# Antibody mutations at the surface of ThiS

The target is the sulfur carrier protein ThiS from Bacillaceae: MQVKINGEQTEVPDSIQYVSDLTKHLGIDQKTIVVEKNAEILERENHGESVVSAGDSYEIVTFVGGG

The starting antibody Fv, numbered sequentially along each chain, is: VH: EVQLVESGGGLVQPGGSLRLSCAASGFTFTVFGMNWVRQAPGKGLEWVGEIEVRPYGYTTHYAESVKGRFTISRDDSKNSLYLQMNSLKTEDTAVYYCAREFATLPGGGGDPVRDNPWGQGTTVTVSS VL: DIVMTQTPLSLSVTPGQPASISCKSSQSLLDSYGDNLLNWVLQKPGQSPQRLIYEASNRFSGVPDRFSGSGSGTDFTLKISRVEAEDVGVYYCMQILDLWTFGQGTKLEIK

This is the structural model for those sequences.
């Protein structure tokens, strides 16, 4: 399925069900990650129950130390 | 598999310019900050600079030794990182590596998402 | 900038013997989760740097268990329990808490 990630159309496996599956697929650390799904901040505790659908738009930041 | 491939190195005279490229594959480029690191002949590793992801406005930071002369950019549609080097000096002679920002996972075993490969490097020689 | 200081800068070891490398940072490398953002990398002769240890003490996948990292805050140690010929190269500590900085490197040789 196609989703937009940080402004780019991205093909992800159809086996991805939840945002936590998506972030694991992307290889990003959950302890230092901020996710905005369809213009709404998604709290980390909700990643495991928030459904990923084709056409979703994500803004994702991985944060490791200084910037 | 995660790959980073640098290119664009060469021989250039002091005061000249050179543009390096880093082609990324095997991971979702748009979610990682990217870094340039260099190594002068017989010397240690030196951080050159970084560029953040689009949600942070592609913010860049530079080592003092290169600030004002080097510019980092990225093209997320091409999975590519760039280093524009201007006003080159002999002390800029080095192998230049691109490197992906580290990601950390609590309690994760060996998994490819923690793979933080460095490229093979591209050589820049600044000499008269 | 966070200054990283390695000792020794050069180490010559008989095969099968242990080796120990010290890395000190000018400020604490603990993040808000209590993890030390200190990595170790190895550069073998003629190669690019390769990963060894993340977060002070965790081996990357494929790294032999004779490599171990320890320490916290500002003082860190890399140990090799029994040095092998393939371990020759330059070892760097690096911090990723802020803009990356590296130790000077420790050259490991077999005598």
């Amino acid at each position: 399925m196609q989703v937009k990630i940080n402004g780019e159309q991205t093909e992800v496996p159809d086996s991805i069900q939840y945002v936590s599956d998506l972030t694991k697929h992307l290889g990003i650390d959950q302890k230092t990650i901020v996710v905005e799904k369809n213009a709404e901040i998604l709290e980390r505790e909700n990643h495991g129950e928030s459904v990923v659908s084709a056409g979703d738009s994500y803004e994702i930041v991985t944060f490791v130390g200084g910037g | 598999e995660v790959q980073l491939v640098e290119s664009g190195g060469g021989l250039v005279q002091p005061g000249g310019s050179l543009r390096l490229s880093c082609a990324a594959s095997g991971f979702t480029f748009t979610v990682f900050g990217m870094n340039w690191v260099r190594q002068a002949p017989g010397k240690g590793l030196e951080w050159v600079g970084e560029i953040e992801v689009r949600p942070y406005g592609y913010t860049t930071h530079y080592a003092e030794s290169v600030k004002g002369r080097f510019t980092i950019s990225r093209d997320d549609s091409k999975n590519s990182l760039y280093l524009q080097m201007n006003s080159l000096k002999t002390e800029d002679t080095a192998v230049y590596y691109c490197a992906r920002e580290f990601a950390t996972l609590p309690g994760g075993g060996g998994d490819p998402v923690r793979d933080n490969p460095w490229g093979q490097g591209t050589t820049v020689t600044v000499s008269s | 900038d966070i200054v990283m200081t390695q000792t020794p800068l050069s180490l010559s070891v008989t095969p099968g013997q242990p080796a120990s490398i010290s890395c000190k940072s000018s400020q604490s490398l603990l993040d808000s989760y209590g993890d030390n953002l200190l990595n170790w990398v190895l550069q073998k002769p003629g190669q690019s740097p390769q990963r060894l240890i993340y977060e002070a003490s965790n081996r990357f996948s494929g790294v032999p268990d004779r490599f171990s990292g320890s320490g916290s805050g500002t003082d860190f140690t890399l140990k090799i329990s029994r040095v092998e010929a393939e371990d020759v190269g330059v070892y760097y500590c690096m911090q990723i808490l802020d803009l990356w900085t590296f130790g000077q490197g420790t050259k490991l040789e077999i005598k």

All structures and binding effects here are computed, and only experiments could confirm them.

## CDR-H1 and CDR-H2

The first variant, VH V31->T + VL D98->S, ranks far worse than the starting design, our initial reference. In CDR-H1, VH V31 rests against target L26 and I28, and its backbone hydrogen-bonds to target T62. VL D98, in CDR-L3, has no stable contact. The variant cannot be placed reliably on ThiS. Threonine's hydroxyl may suit that greasy patch poorly, but the two mutations are not tested separately.

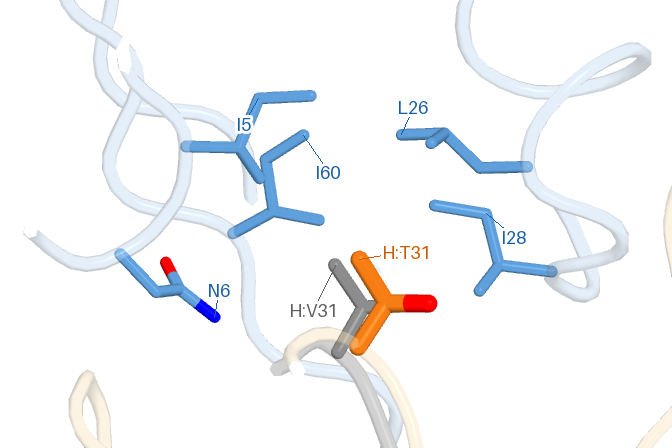
VH V31->T overlaid on the reference pose, with the old side chain gray, the new one orange and target I5, N6, L26, I28 and I60 blue. These views use one predicted model apiece and draw its polar contacts as dashes; a bond that most other predictions lack is treated as absent in the text.

Next door, VH F32->S gives a much poorer predicted binder. The phenylalanine ring lies against target I28, while the serine variant has no dependable pose. A small polar side chain probably cannot replace the ring's hydrophobic contact.

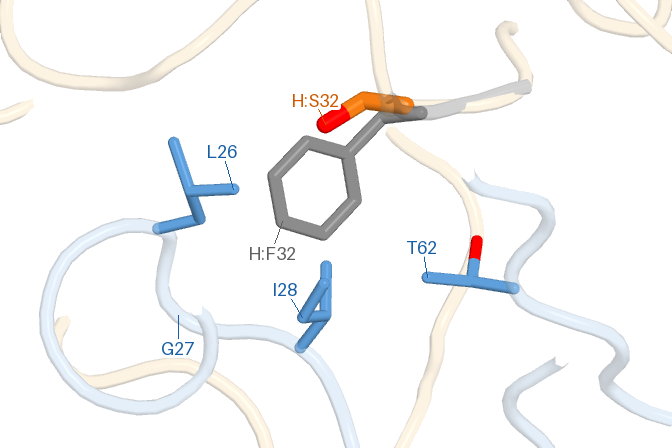
VH F32->S overlaid on the reference pose, beside target L26, G27, I28 and T62.

In CDR-H2, VH P55->T is expected to be a far weaker binder. The proline nestles against target N6, E59 and V61, and with threonine the binding mode becomes uncertain. Proline both supplies a compact nonpolar ring and restricts the backbone, and either role could matter here.

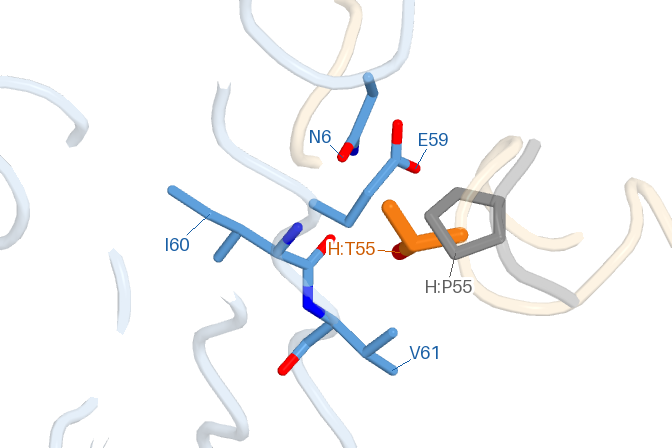
VH P55->T overlaid on the reference pose, near target N6, E59, I60 and V61.

The pair VH V31->N + VH L105->K ranks far worse. It replaces the valine on target L26 and I28 and a CDR-H3 leucine that touches target D29. Lysine could in principle pair with that aspartate, but there is no trustworthy pose to inspect. A polar group on the hydrophobic patch is again a suspect, though either mutation could be responsible.

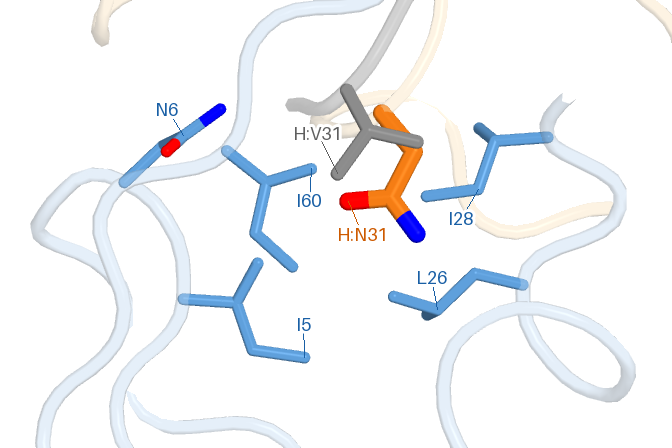
VH V31->N overlaid on the reference pose, among target I5, N6, L26, I28 and I60.

With VH R54->K, the antibody is a poorer predicted binder. The CDR-H2 arginine lies along target N6 and G7 and forms a salt bridge with target E59. Lysine only grazes the first two and loses the bridge, while VL Y33 loses its hydrogen bond to the backbone of target K31. Positive charge alone seems insufficient without arginine's reach and broad guanidinium group.

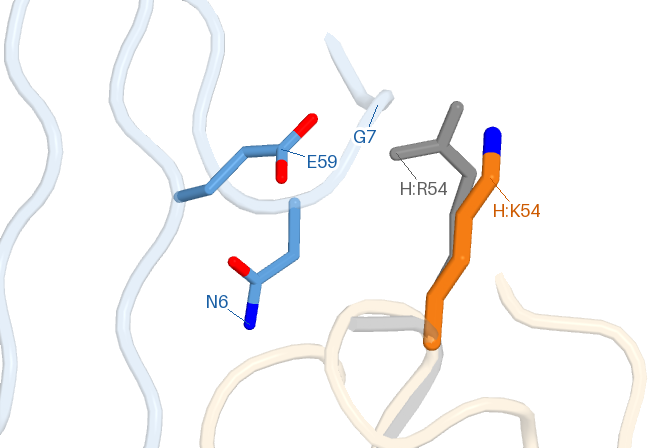
VH R54->K beside target N6, G7 and E59.

## CDR-H3 and the edge of CDR-H1

VH V113->Y ranks about the same as the reference and is not kept. Neither valine nor tyrosine makes a lasting contact with ThiS from this CDR-H3 position, which fits the lack of effect.

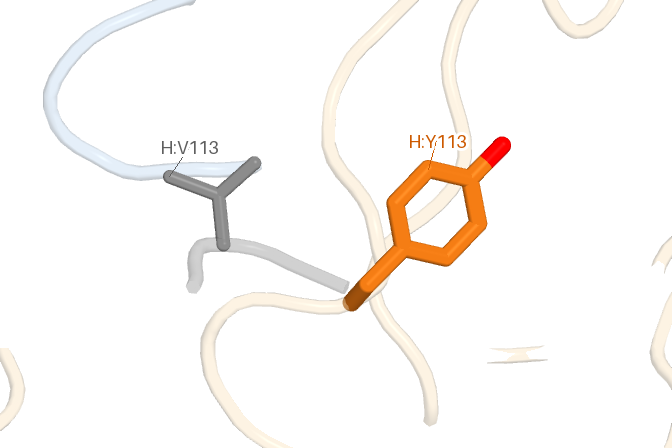
VH V113->Y, with the reference overlaid on the new pose and no target residue near enough to draw.

The variant VH T28->R is expected to be a weaker binder. Threonine sits against target L26, whereas arginine forms salt bridges with target E36 and E59 in a different binding pose. The new charge pairs apparently do not make up for leaving the original arrangement.

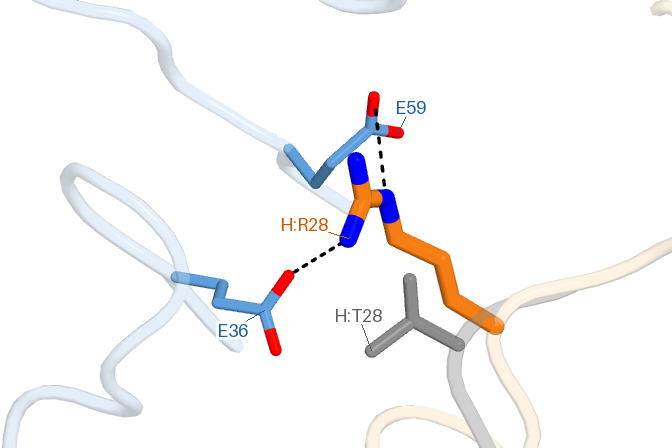
VH T28->R near target E36 and E59, with the reference overlaid on the new pose.

## CDR-L3 and the ThiS tail

Combining VL I96->L + VL L97->N leaves predicted binding essentially unchanged. Originally, VL I96 touches target V64, and VL L97 shares a backbone-to-backbone hydrogen bond with target G66. The new leucine only brushes target G65, and the asparagine holds no steady contact. Elsewhere, VH E101 gains a hydrogen bond to target T62 as VL Y33 loses its bond to target K31. These changes may offset each other, and the reference stays.

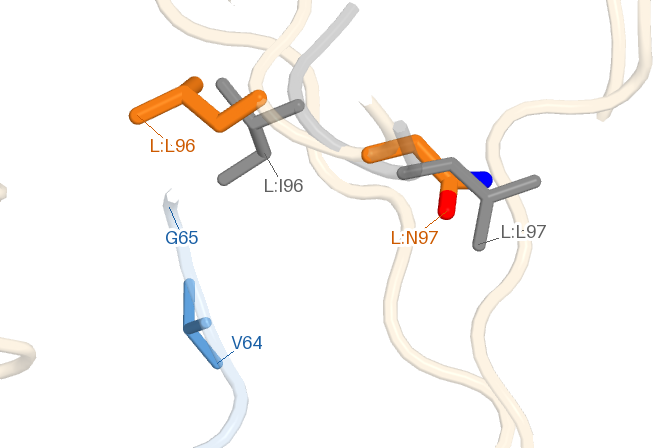
VL I96->L + VL L97->N beside target V64 and G65.

VL L97->Y is a better predicted binder and becomes the reference. Tyrosine preserves the backbone hydrogen bond with target G66 and now also presses against that residue. Glycine leaves its backbone exposed, so a flat aromatic ring is a plausible partner for this glycine-rich tail.

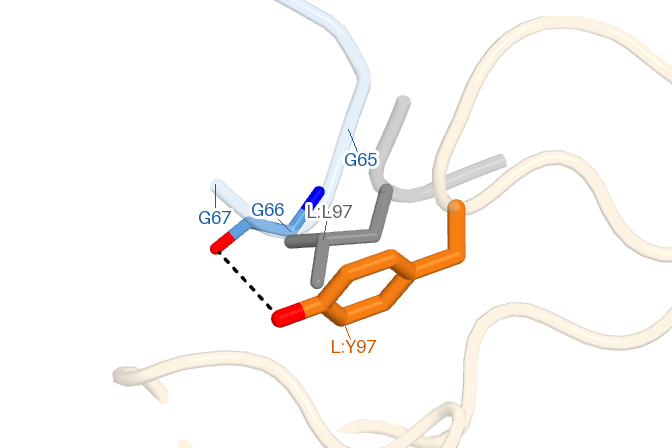
VL L97->Y alongside target G65, G66 and G67.

## The VH loops around target E59 and D29

Tried on this new reference, VH P55->T ranks far worse. As before, proline's fit against target N6, E59 and V61 gives way to an uncertain pose. The added contact at the tail does not appear to compensate for the change in CDR-H2.

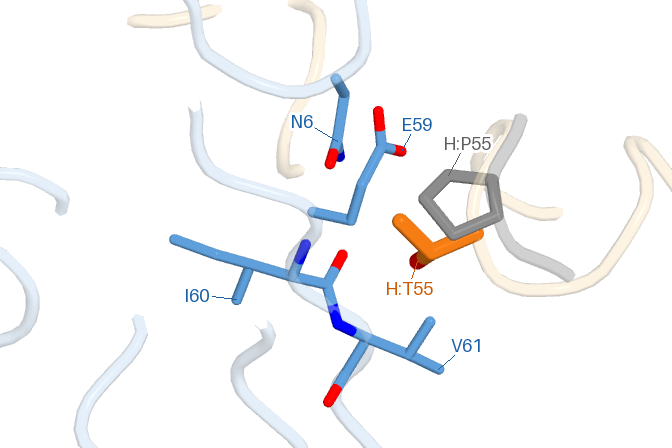
VH P55->T laid onto the reference pose, with target N6, E59, I60 and V61.

VH L105->G is expected to be a stronger binder, and it is carried forward with VL L97->Y. Leucine leans on target D29, while glycine makes no persistent contact, so the contacts alone do not explain the gain. Removing a greasy side chain from beside a carboxylate may help, or glycine may let CDR-H3 settle more comfortably.

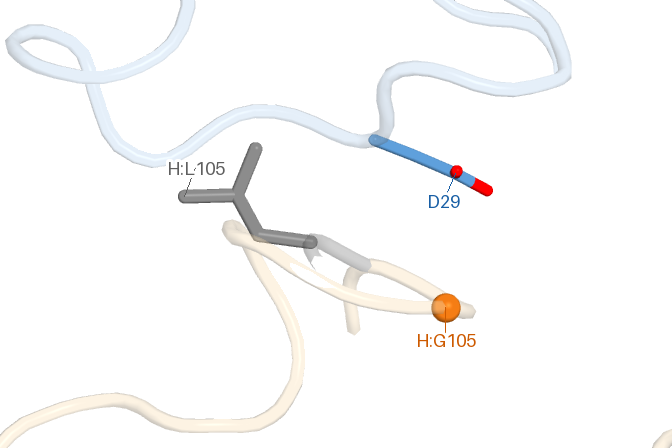
VH L105->G near target D29, with the earlier binder overlaid on the new pose.

The mutation VH P55->V produces a much poorer predicted binder. No reliable pose replaces the one in which proline meets target N6, E59 and V61. Valine is nonpolar and similar in size, which suggests that proline's ring shape or backbone constraint matters beyond simple hydrophobicity.

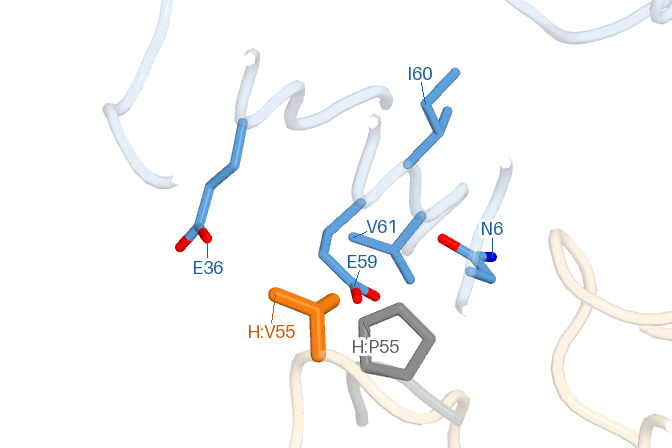
VH P55->V with target N6, E36, E59, I60 and V61.

## CDR-H1 and the first ThiS strand

Together, VH T28->M + VH T104->S rank far worse. Methionine retains the contact with target L26 and extends to target I5 and T10. In CDR-H3, threonine skims target K31 and V64, and serine is similarly loose against target D29, K31 and T32. Meanwhile, VH T30 loses its hydrogen bond to target I5, and VH V31 comes off target L26. The longer methionine may displace its neighbors, although the serine could contribute too.

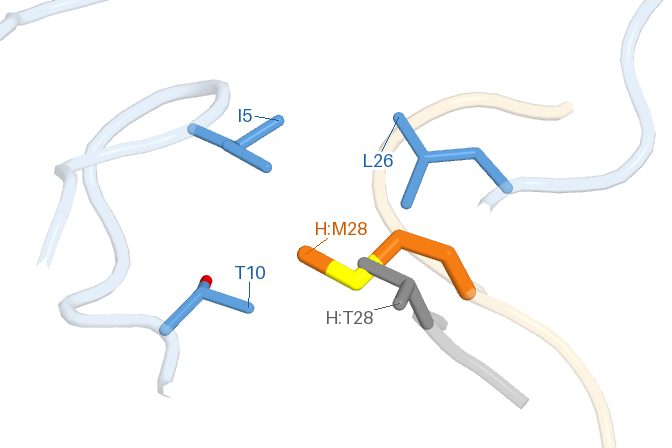
VH T28->M against target I5, T10 and L26.

A weaker binder is expected from VH T30->L + VL N36->S. Leucine keeps threonine's contact with target E8 and its backbone bond to target N6, and adds packing against target I5 and N6. However, it has no hydroxyl to bond with the backbone of target I5, and framework residue VH D76 also loses touch with target E8. Neither residue at VL 36, in CDR-L1, engages ThiS steadily, making the missing hydroxyl a likely but unproven cause.

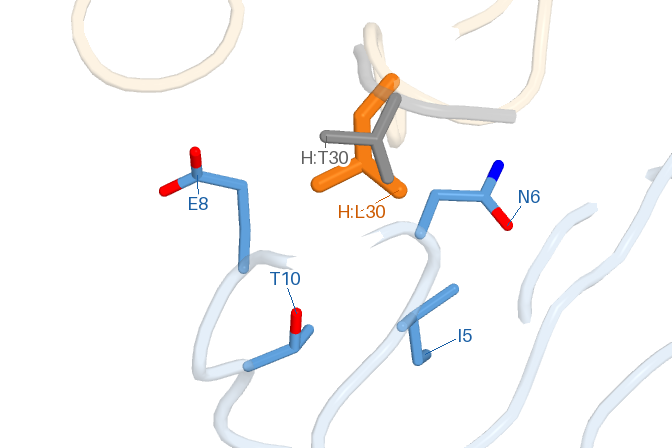
VH T30->L beside target I5, N6, E8 and T10.

## The VH loops around target V61 and I28

VH P55->Y + VH Y56->W is a far poorer predicted binder. In the current reference, the proline meets target N6, E59 and V61, and VH Y56, which began against target V61, rests on target F63. The variant's placement is unreliable. Larger rings may crowd CDR-H2, but losing proline could be enough, so tryptophan's own effect is unknown.

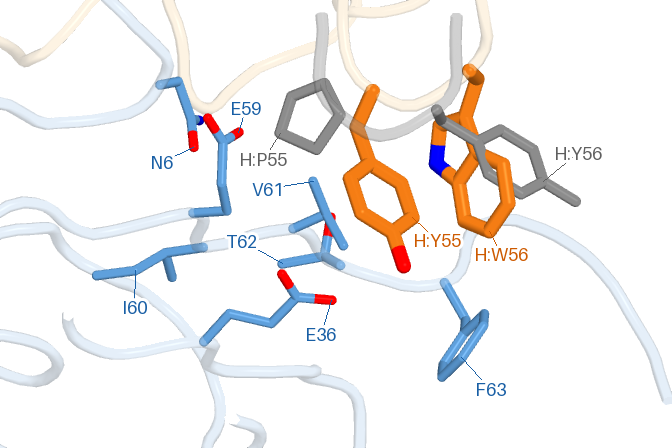
VH P55->Y + VH Y56->W near target N6, E36 and E59 through F63.

VH Y56->E + VH A103->Q ranks better and becomes the reference. Glutamate lies against target V61, replacing tyrosine's contact with target F63. In CDR-H3, alanine scarcely reaches target G27 and D29, whereas glutamine packs against target I28 and hydrogen-bonds to the backbone of target D29. The gain comes even though VL I96 loses contact with target V64. Glutamine's length and amide offer a plausible explanation, but neither mutation is tested alone.

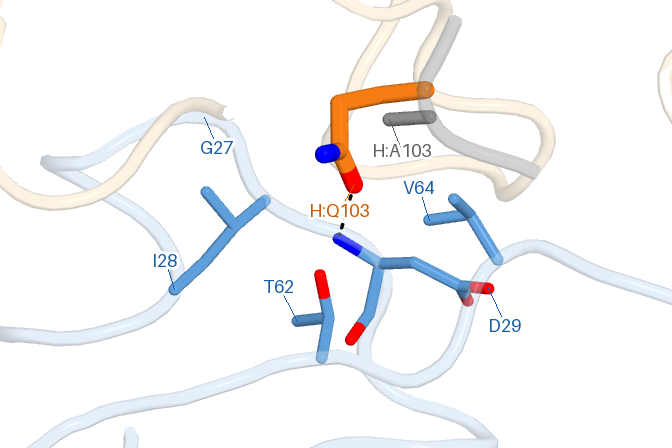
VH A103->Q among target G27, I28, D29, T62 and V64.

With VH V31->L, the antibody is expected to be a weaker binder, so valine stays. Leucine still touches target L26 and I28 and also reaches target I60, but the pose shifts. VH R54 picks up target G7, and VH Q103 picks up target K31 and T62. In exchange, VH F32 and VH Q103 both leave target I28, and VL D31 loses its salt bridge with target K31. The extra bulk seems to disturb the fit well beyond its own site.

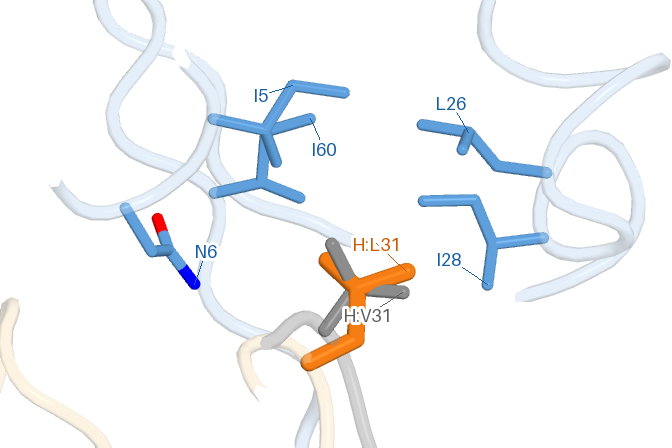
VH V31->L among target I5, N6, L26, I28 and I60.

## The whole interface

The best design carries VL L97->Y + VH L105->G + VH Y56->E + VH A103->Q. It ranks far better than the start, and its interface is predicted with confidence.

Its sequence is: VH: EVQLVESGGGLVQPGGSLRLSCAASGFTFTVFGMNWVRQAPGKGLEWVGEIEVRPEGYTTHYAESVKGRFTISRDDSKNSLYLQMNSLKTEDTAVYYCAREFQTGPGGGGDPVRDNPWGQGTTVTVSS VL: DIVMTQTPLSLSVTPGQPASISCKSSQSLLDSYGDNLLNWVLQKPGQSPQRLIYEASNRFSGVPDRFSGSGSGTDFTLKISRVEAEDVGVYYCMQIYDLWTFGQGTKLEIK

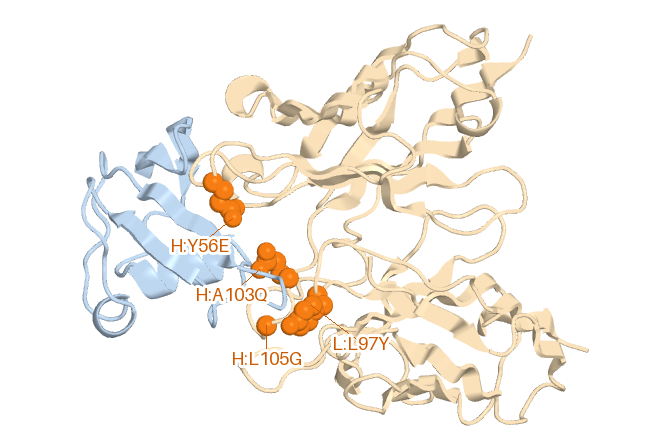
The whole complex, with ThiS pale blue, the antibody pale orange and side chains that differ from the start as orange spheres.

The predictions favor a closely fitted CDR-H1 over target L26 and I28: a small threonine at VH 28, a compact nonpolar valine at VH 31 and an aromatic ring at VH 32. Beside them, VH T30 supplies a hydroxyl for the backbone of target I5. In CDR-H2, they favor arginine at VH 54 to pair with target E59 and, especially, proline at VH 55, while VH 56 can accommodate glutamate.

In CDR-H3, the preferred design has glycine at VH 105 and a glutamine at VH 103 that reaches target I28 and the backbone of target D29. The acidic VL D31, VL D35 and VL E55 surround target K31, though none is tested by mutation. At the tail, an aromatic side chain at VL 97 is favored against target G66.

The predictions argue against replacing VH P55, shortening VH R54, stripping the ring from VH 32 or enlarging VH 28 or VH 31. Less directly, they also discourage polar side chains at VH 31. On this target, an added contact appears worthwhile mainly when it leaves the CDR-H1 fit intact.